# Side-chain replacements in a minibinder against ribosomal protein mS25

The target is small ribosomal subunit protein mS25 from Pocilloporidae, possibly a single domain of it.

Target sequence: MNIHSGKIGRYAVQKTIEHLKRCNVVLDQNVKEMRINIPKPEPRGAERFFYENVPQLKFKNPHVEFSGSQNQSEQAELLIKFSDERQERILLAEKEPSQIMQEVVKNAAATSSSE

Starting binder sequence: SNPMSKGENFNLMLEVLNAKPGEFEAMIKKAEERLEQVMQADYPDQEEKEITIRALITILALLKAQ

Co-folded model of the target and the binder:
Amino acid sequence: MNIHSGKIGRYAVQKTIEHLKRCNVVLDQNVKEMRINIPKPEPRGAERFFYENVPQLKFKNPHVEFSGSQNQSEQAELLIKFSDERQERILLAEKEPSQIMQEVVKNAAATSSSE
Amino acid sequence: SNPMSKGENFNLMLEVLNAKPGEFEAMIKKAEERLEQVMQADYPDQEEKEITIRALITILALLKAQ
């Protein structure tokens, strides 16, 4: 295979892009911004969501501006800001990545009536 | 080992998440250089080396898809 340092990097990056494209979570067009704060010590589920799922959401939803921080004076949270200035907050502590994603879908996923 | 620790992976992903469009090219170059260094480096724990490689690959994928 192409496991040498230069070739593995390019091939693996391309495969990862293809994997990211398979995310089926489409956020509502009125979602403007998602900010994730993960203070130390990082909750394990929040850290996994940050590495595994945030890239998927960002890749699938280019209309949404993602940002992050490790502000120790705030709790572990995902803040969703909408174009009309509404905000929704998802607490991340003691949750698995699948639970966090379920709340993202509940609060921010696009809905279609026509299919 | 020395090129990338767990905390350094987290910080790099934060930088990527916060990056502005004008920063993407420089960050791609930085991430590619670090990937090369990690692949050449001697790690006592081969699992940590592979985790680090996967993190850098994800970062590059995200930056290059913009």

All structures and binding outcomes described here come from computational prediction, and none has been measured.

Step 1. M39E, in the binder's second helix, leaves computed binding about where it was. The methionine lies against target S5 and I8, whereas the glutamate only grazes target G9, so this patch of packing seems to contribute little. The starting design remains the template, the best design so far, on which each step is built and against which it is judged.

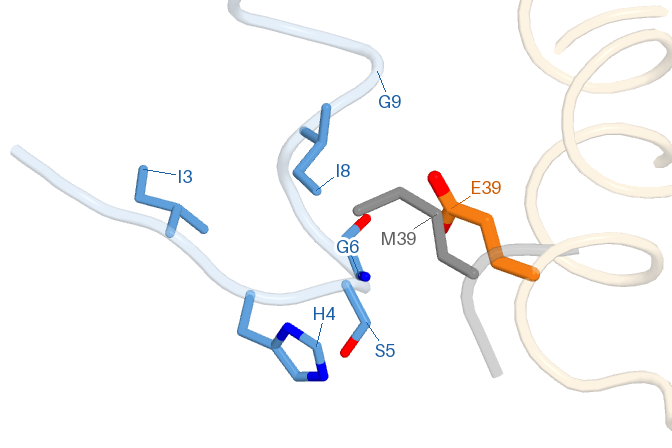
M39E, with the old side chain in gray, the new one in orange, and target residues including S5, I8 and G9 in blue. Only one of the repeated predictions is pictured each time, with dashes for its possible hydrogen bonds; the text goes by what most predictions agree on, which may be fewer bonds.

Step 2. F10S, in the first helix, is computed to be unfavorable. The phenylalanine sits among target I38, E42, E47, F50, Y51 and Q70. Serine keeps the backbone hydrogen bond to target Y51 and adds hydrogen bonds to E42 and Y51, but these apparently cannot make up for burying a large nonpolar ring. The template keeps F10.

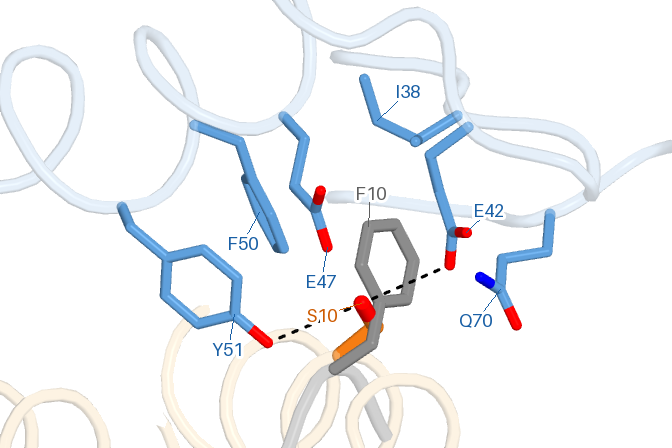
F10S beside target I38, E42, E47, F50, Y51 and Q70.

Step 3. With F10I, L17V, L60Y and L62V together, computed binding goes down. Isoleucine at position 10 no longer reaches target I38, E47 or F50. The shorter valines at 17 and 62 give up target V54 and P55, respectively, and the tyrosine at 60 loses target V13. Thinner hydrophobic packing is the likely cause, though no one replacement can be singled out. None is kept.

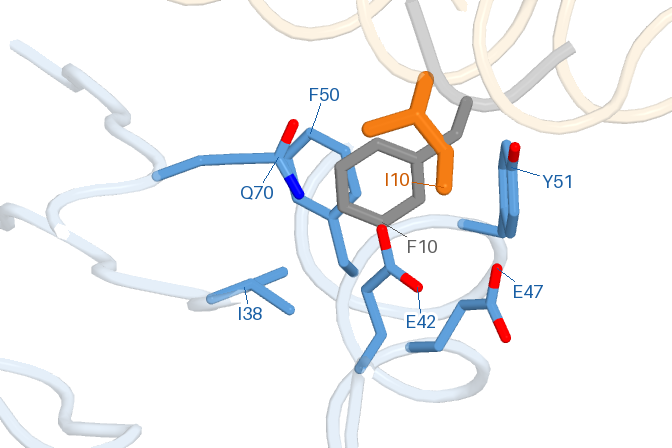
F10I with target I38, E42, F50, Y51 and Q70.

Step 4. The pair E36D and L62V is computed to be neutral, and the template stands. Aspartate, one carbon shorter than glutamate, loses the hydrogen bond to target S5, while valine holds on to target P55 but not K58. Since L62V is tolerated here, it probably does not explain step 3 by itself.

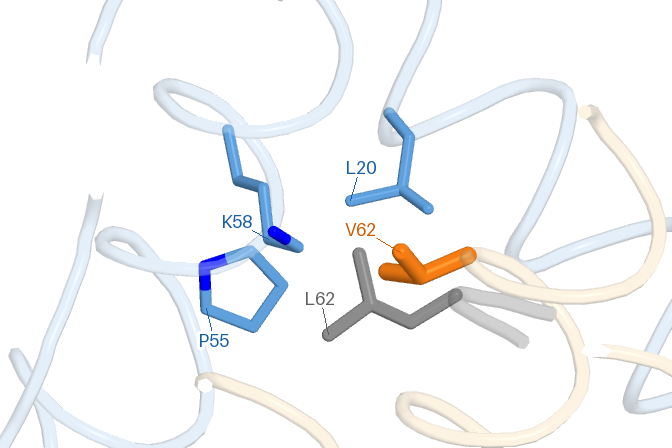
L62V near target L20, P55 and K58.

Step 5. A61E and A65G, toward the end of the third helix, are predicted neither to stabilize nor to destabilize the complex. Position 61 trades target T16 for I17 and L20, presumably using the glutamate's aliphatic stem, and the glycine has no methyl group to offer target F59. Gains and losses may cancel, and both alanines stay.

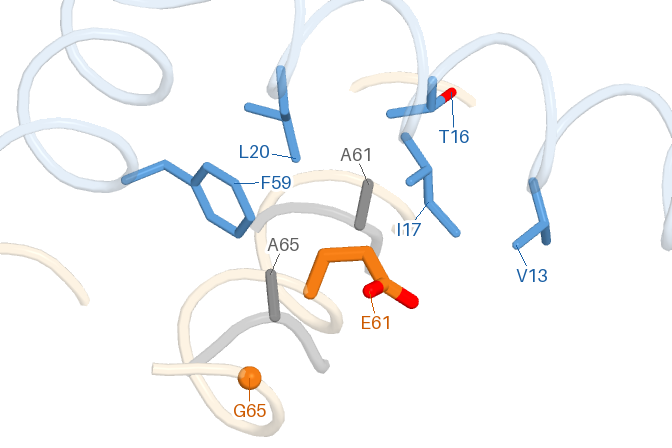
A61E and A65G with target T16, I17, L20 and F59.

Step 6. Combining L17I, L35F, M39F and A61I makes no appreciable difference to computed binding. Isoleucine at binder position 17 loses target V54 but retains F50, F66 and S67. The added bulk elsewhere finds little to cover: binder F35 has no lasting partner, F39 meets only target I8, and I61 rests on target T16 as the alanine did. The template is unchanged.

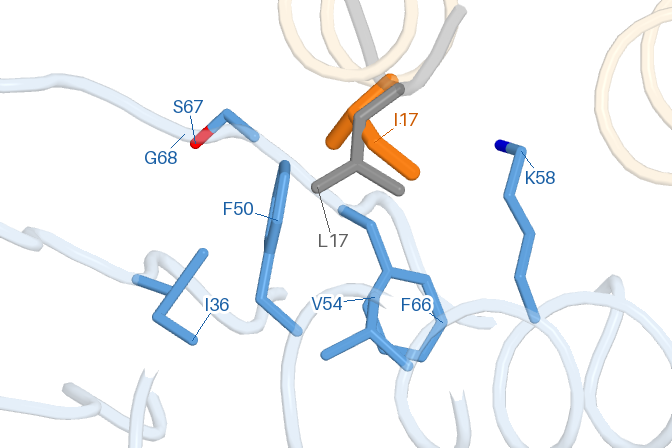
L17I among target F50, V54, F66 and S67.

Step 7. N9R and I51F together are predicted to stabilize the complex by a large margin. The asparagine only brushes target Y51, whereas the arginine lies against it, hydrogen-bonds to it and forms a salt bridge with target E47. From the third helix, binder F51 also meets target Y51, where the isoleucine had no consistent contact. Engaging this tyrosine from two helices plausibly explains the gain, though the credit cannot be divided. This variant becomes the template.

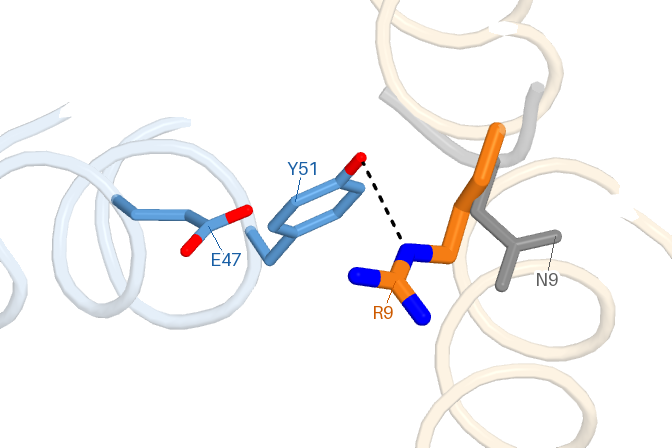
N9R with target E47 and Y51.

Step 8. With R9M and L17M, computed binding holds level. Methionine at 9 still covers target Y51 but makes neither the hydrogen bonds nor the salt bridge. Methionine at 17 keeps the leucine's partners and adds target K58. Either packing is the more important part of the arginine's role, or the second replacement compensates. Neither is carried forward.

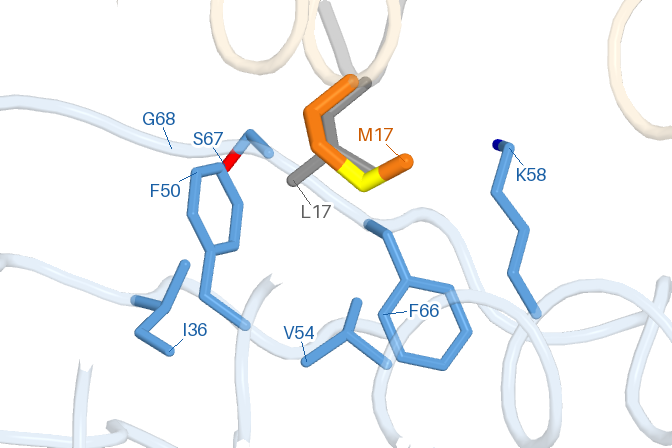
L17M among target F50, V54, K58 and S67.

Step 9. F51G is computed to be neutral. The ring's contact with target Y51 disappears, and binder R9 also loses its salt bridge to target E47, along with its packing and a hydrogen bond to Y51. The contacts do not explain why this costs so little, but the result argues against crediting step 7 to the phenylalanine alone. The template retains F51.

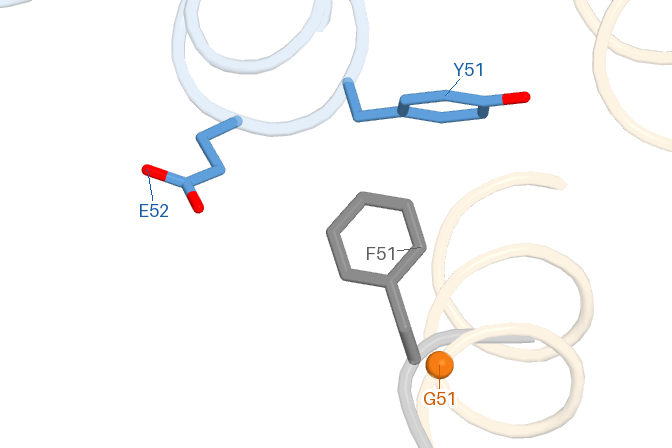
F51G next to target Y51 and E52.

Step 10. I57W, in the third helix, is computed to be favorable. Tryptophan lies on the same target residues as isoleucine, A12 and V13, while binder L62 slips away from target K58. The broad indole may cover these small helical side chains more fully, although it has no new partner to show for it. W57 enters the template.

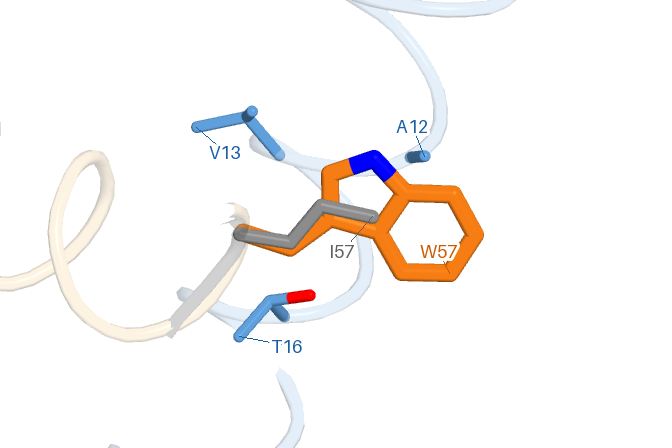
I57W against target A12, V13 and T16.

Step 11. R9F, A55M, L62F and A65Y are together predicted to destabilize the complex severely. Phenylalanine at 9 touches target Y51 without the hydrogen bond, and methionine at 55 extends to target E52. Position 62 shifts from target P55 to K58, position 65 exchanges target F59 for V13, and binder L60 and A61 lose target V13 and I17, respectively. Three larger side chains on the third helix may disturb its seating, but their effects are not separated. The set is dropped.

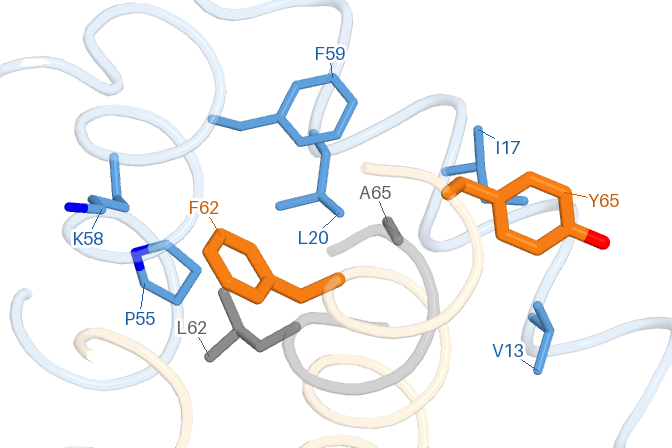
L62F and A65Y with target V13, I17, P55, K58 and F59.

Step 12. Computed binding is about the same after L14N, L17M, M39E and W57I. Asparagine at 14 gives up target F50 and S69 but hydrogen-bonds to the backbone of G68. Methionine at 17 loses target F66 and S67, glutamate at 39 scarcely reaches target S5, and isoleucine at 57 keeps target A12 and V13. The new hydrogen bond might offset the lost packing and the reversal of step 10. The template stays as it is.

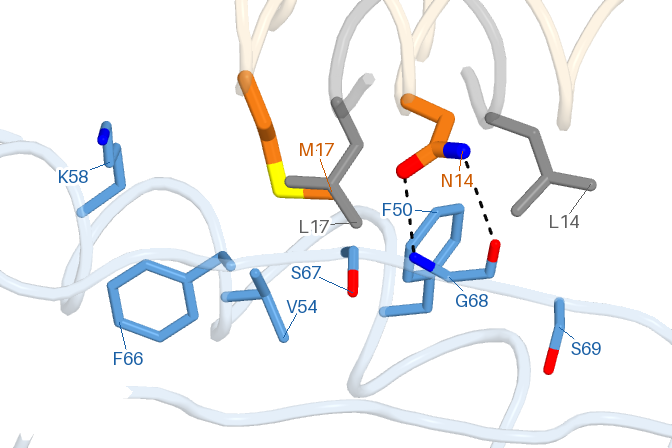
L17M and L14N with target F50, V54, F66, S67 and G68.

Step 13. M13F, in the first helix, has no clear effect on the predicted stability of the complex. Like methionine, the ring contacts target F50 and Y51, and it also reaches P55. This site appears to accept either a flexible or an aromatic hydrophobic side chain, and M13 is retained.

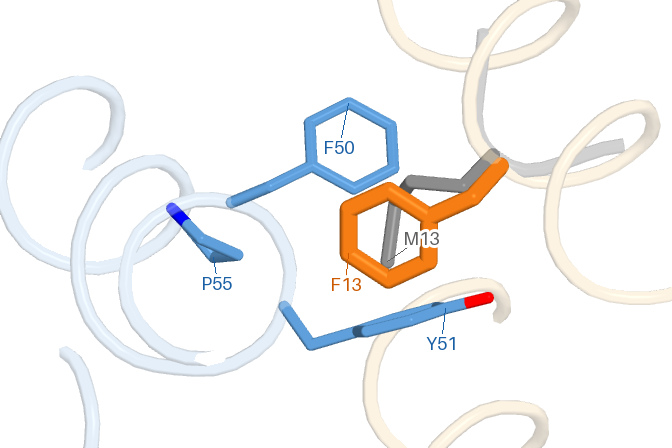
M13F beside target F50, Y51 and P55.

Step 14. L60D leaves computed binding essentially unchanged. Aspartate still touches target V13, as leucine does. Burying a carboxylate is usually costly, so the tolerance suggests that this position sits at a partly solvated rim. The template keeps its leucine.

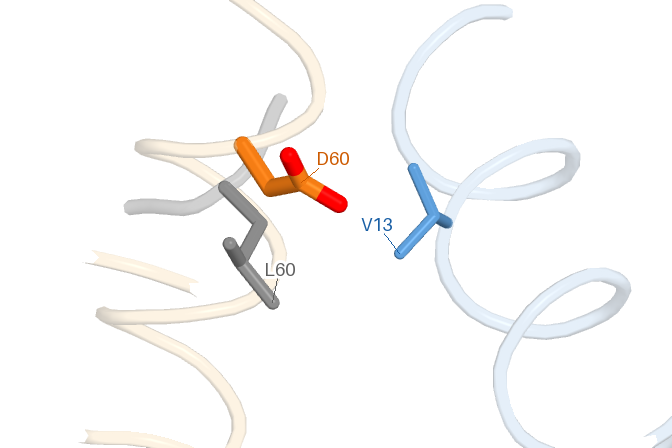
L60D next to target V13.

Step 15. With L14M, W57I, I59M and L60I, computed binding goes up. Methionine at 14 keeps target F50 and G68 and shifts along the target strand from S69 to S67. The isoleucines at 57 and 60 retain their predecessors' partners, and binder M59 makes a glancing contact with target Y51. These small differences do not readily explain the gain, especially as the tryptophan favored in step 10 is removed. All four replacements pass into the template.

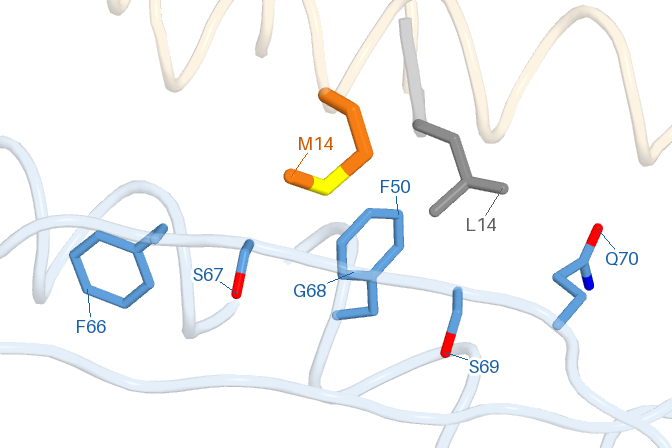
L14M with target F50, S67, G68 and S69.

Step 16. The combination K6Y, M13F, E32H and I60Y is computed to be unfavorable. Tyrosine at 6 forfeits the lysine's salt bridge to target E42, while phenylalanine at 13 keeps the same partners. Binder H32 and Y60 both reach target I8, but binder F51 loses target R48 and binder A61 loses target I17. M13F was neutral alone, so suspicion falls more on the lost charge pair or on Y60, which also appeared in step 3. None is adopted.

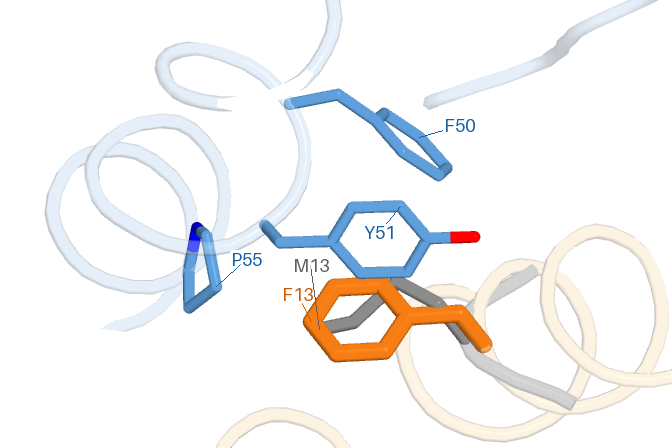
M13F with target F50, Y51 and P55.

Step 17. K6S with M14L is computed to be neutral, so the template is kept. Serine replaces the salt bridge to target E42 with a hydrogen bond, which suggests that an uncharged polar partner can suffice there. Leucine covers target F50, S67 and G68 just as methionine does.

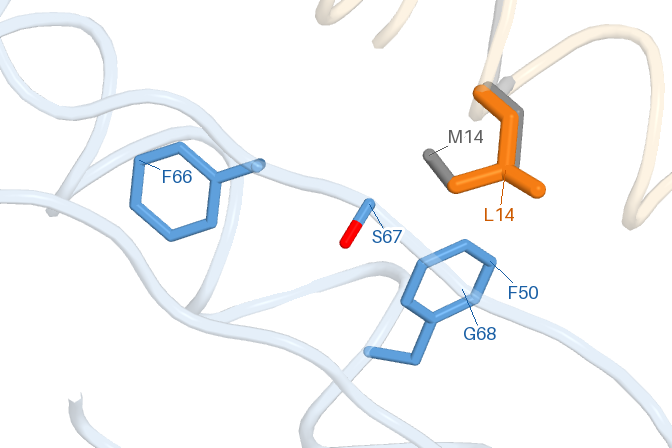
M14L beside target F50, F66, S67 and G68.

Step 18. M14L and Q40N leave computed binding about the same, and neither is kept. Leucine again matches the methionine's contacts, and position 40, in the second helix, has no persistent contact as either amide. Together with step 17, this makes methionine at 14 an unlikely sole source of the gain in step 15.

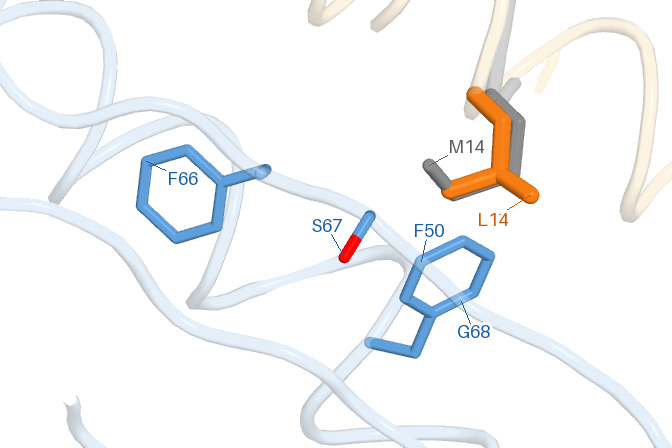
M14L with target F50 and strand residues F66, S67 and G68.

The best design overall is the template from step 15, whose computed binding is far above that of the start. It carries N9R, L14M, I51F, I59M and L60I, with position 57 back at isoleucine.

Final binder sequence: SNPMSKGERFNLMMEVLNAKPGEFEAMIKKAEERLEQVMQADYPDQEEKEFTIRALITMIALLKAQ

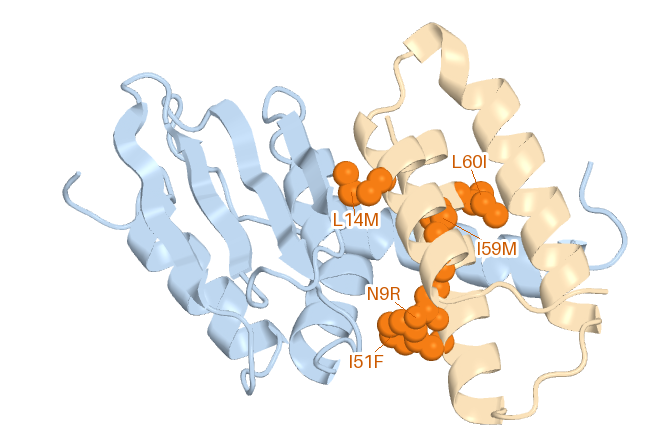
The whole final complex, with the target in pale blue, the binder in pale orange and the side chains that differ from the start as orange spheres.

The predictions favor a binder whose first helix lays hydrophobic side chains over target F50, Y51 and the neighboring strand. Binder position 10 does best as phenylalanine among the residues tried. Position 13 accepts methionine or phenylalanine, and 14 and 17 accept leucine or methionine. Beside this patch, lysine or serine at 6 provides a polar partner for target E42. The largest predicted gain comes from pairing binder R9 and F51 around target Y51 and E47, although each can be replaced without clear loss while the other is present.

On the third helix, the predictions favor isoleucine or tryptophan at 57, depending on the surrounding sequence, against target A12 and V13. Binder A61, L62 and A65 fit compactly against target T16, I17, L20, P55 and F59. The second helix appears to matter little. The changes to avoid are shrinking F10 and, on the evidence of combined replacements only, enlarging 55, 62 and 65 together, placing tyrosine at 60, or putting aromatic rings in place of the basic residues at 6 and 9.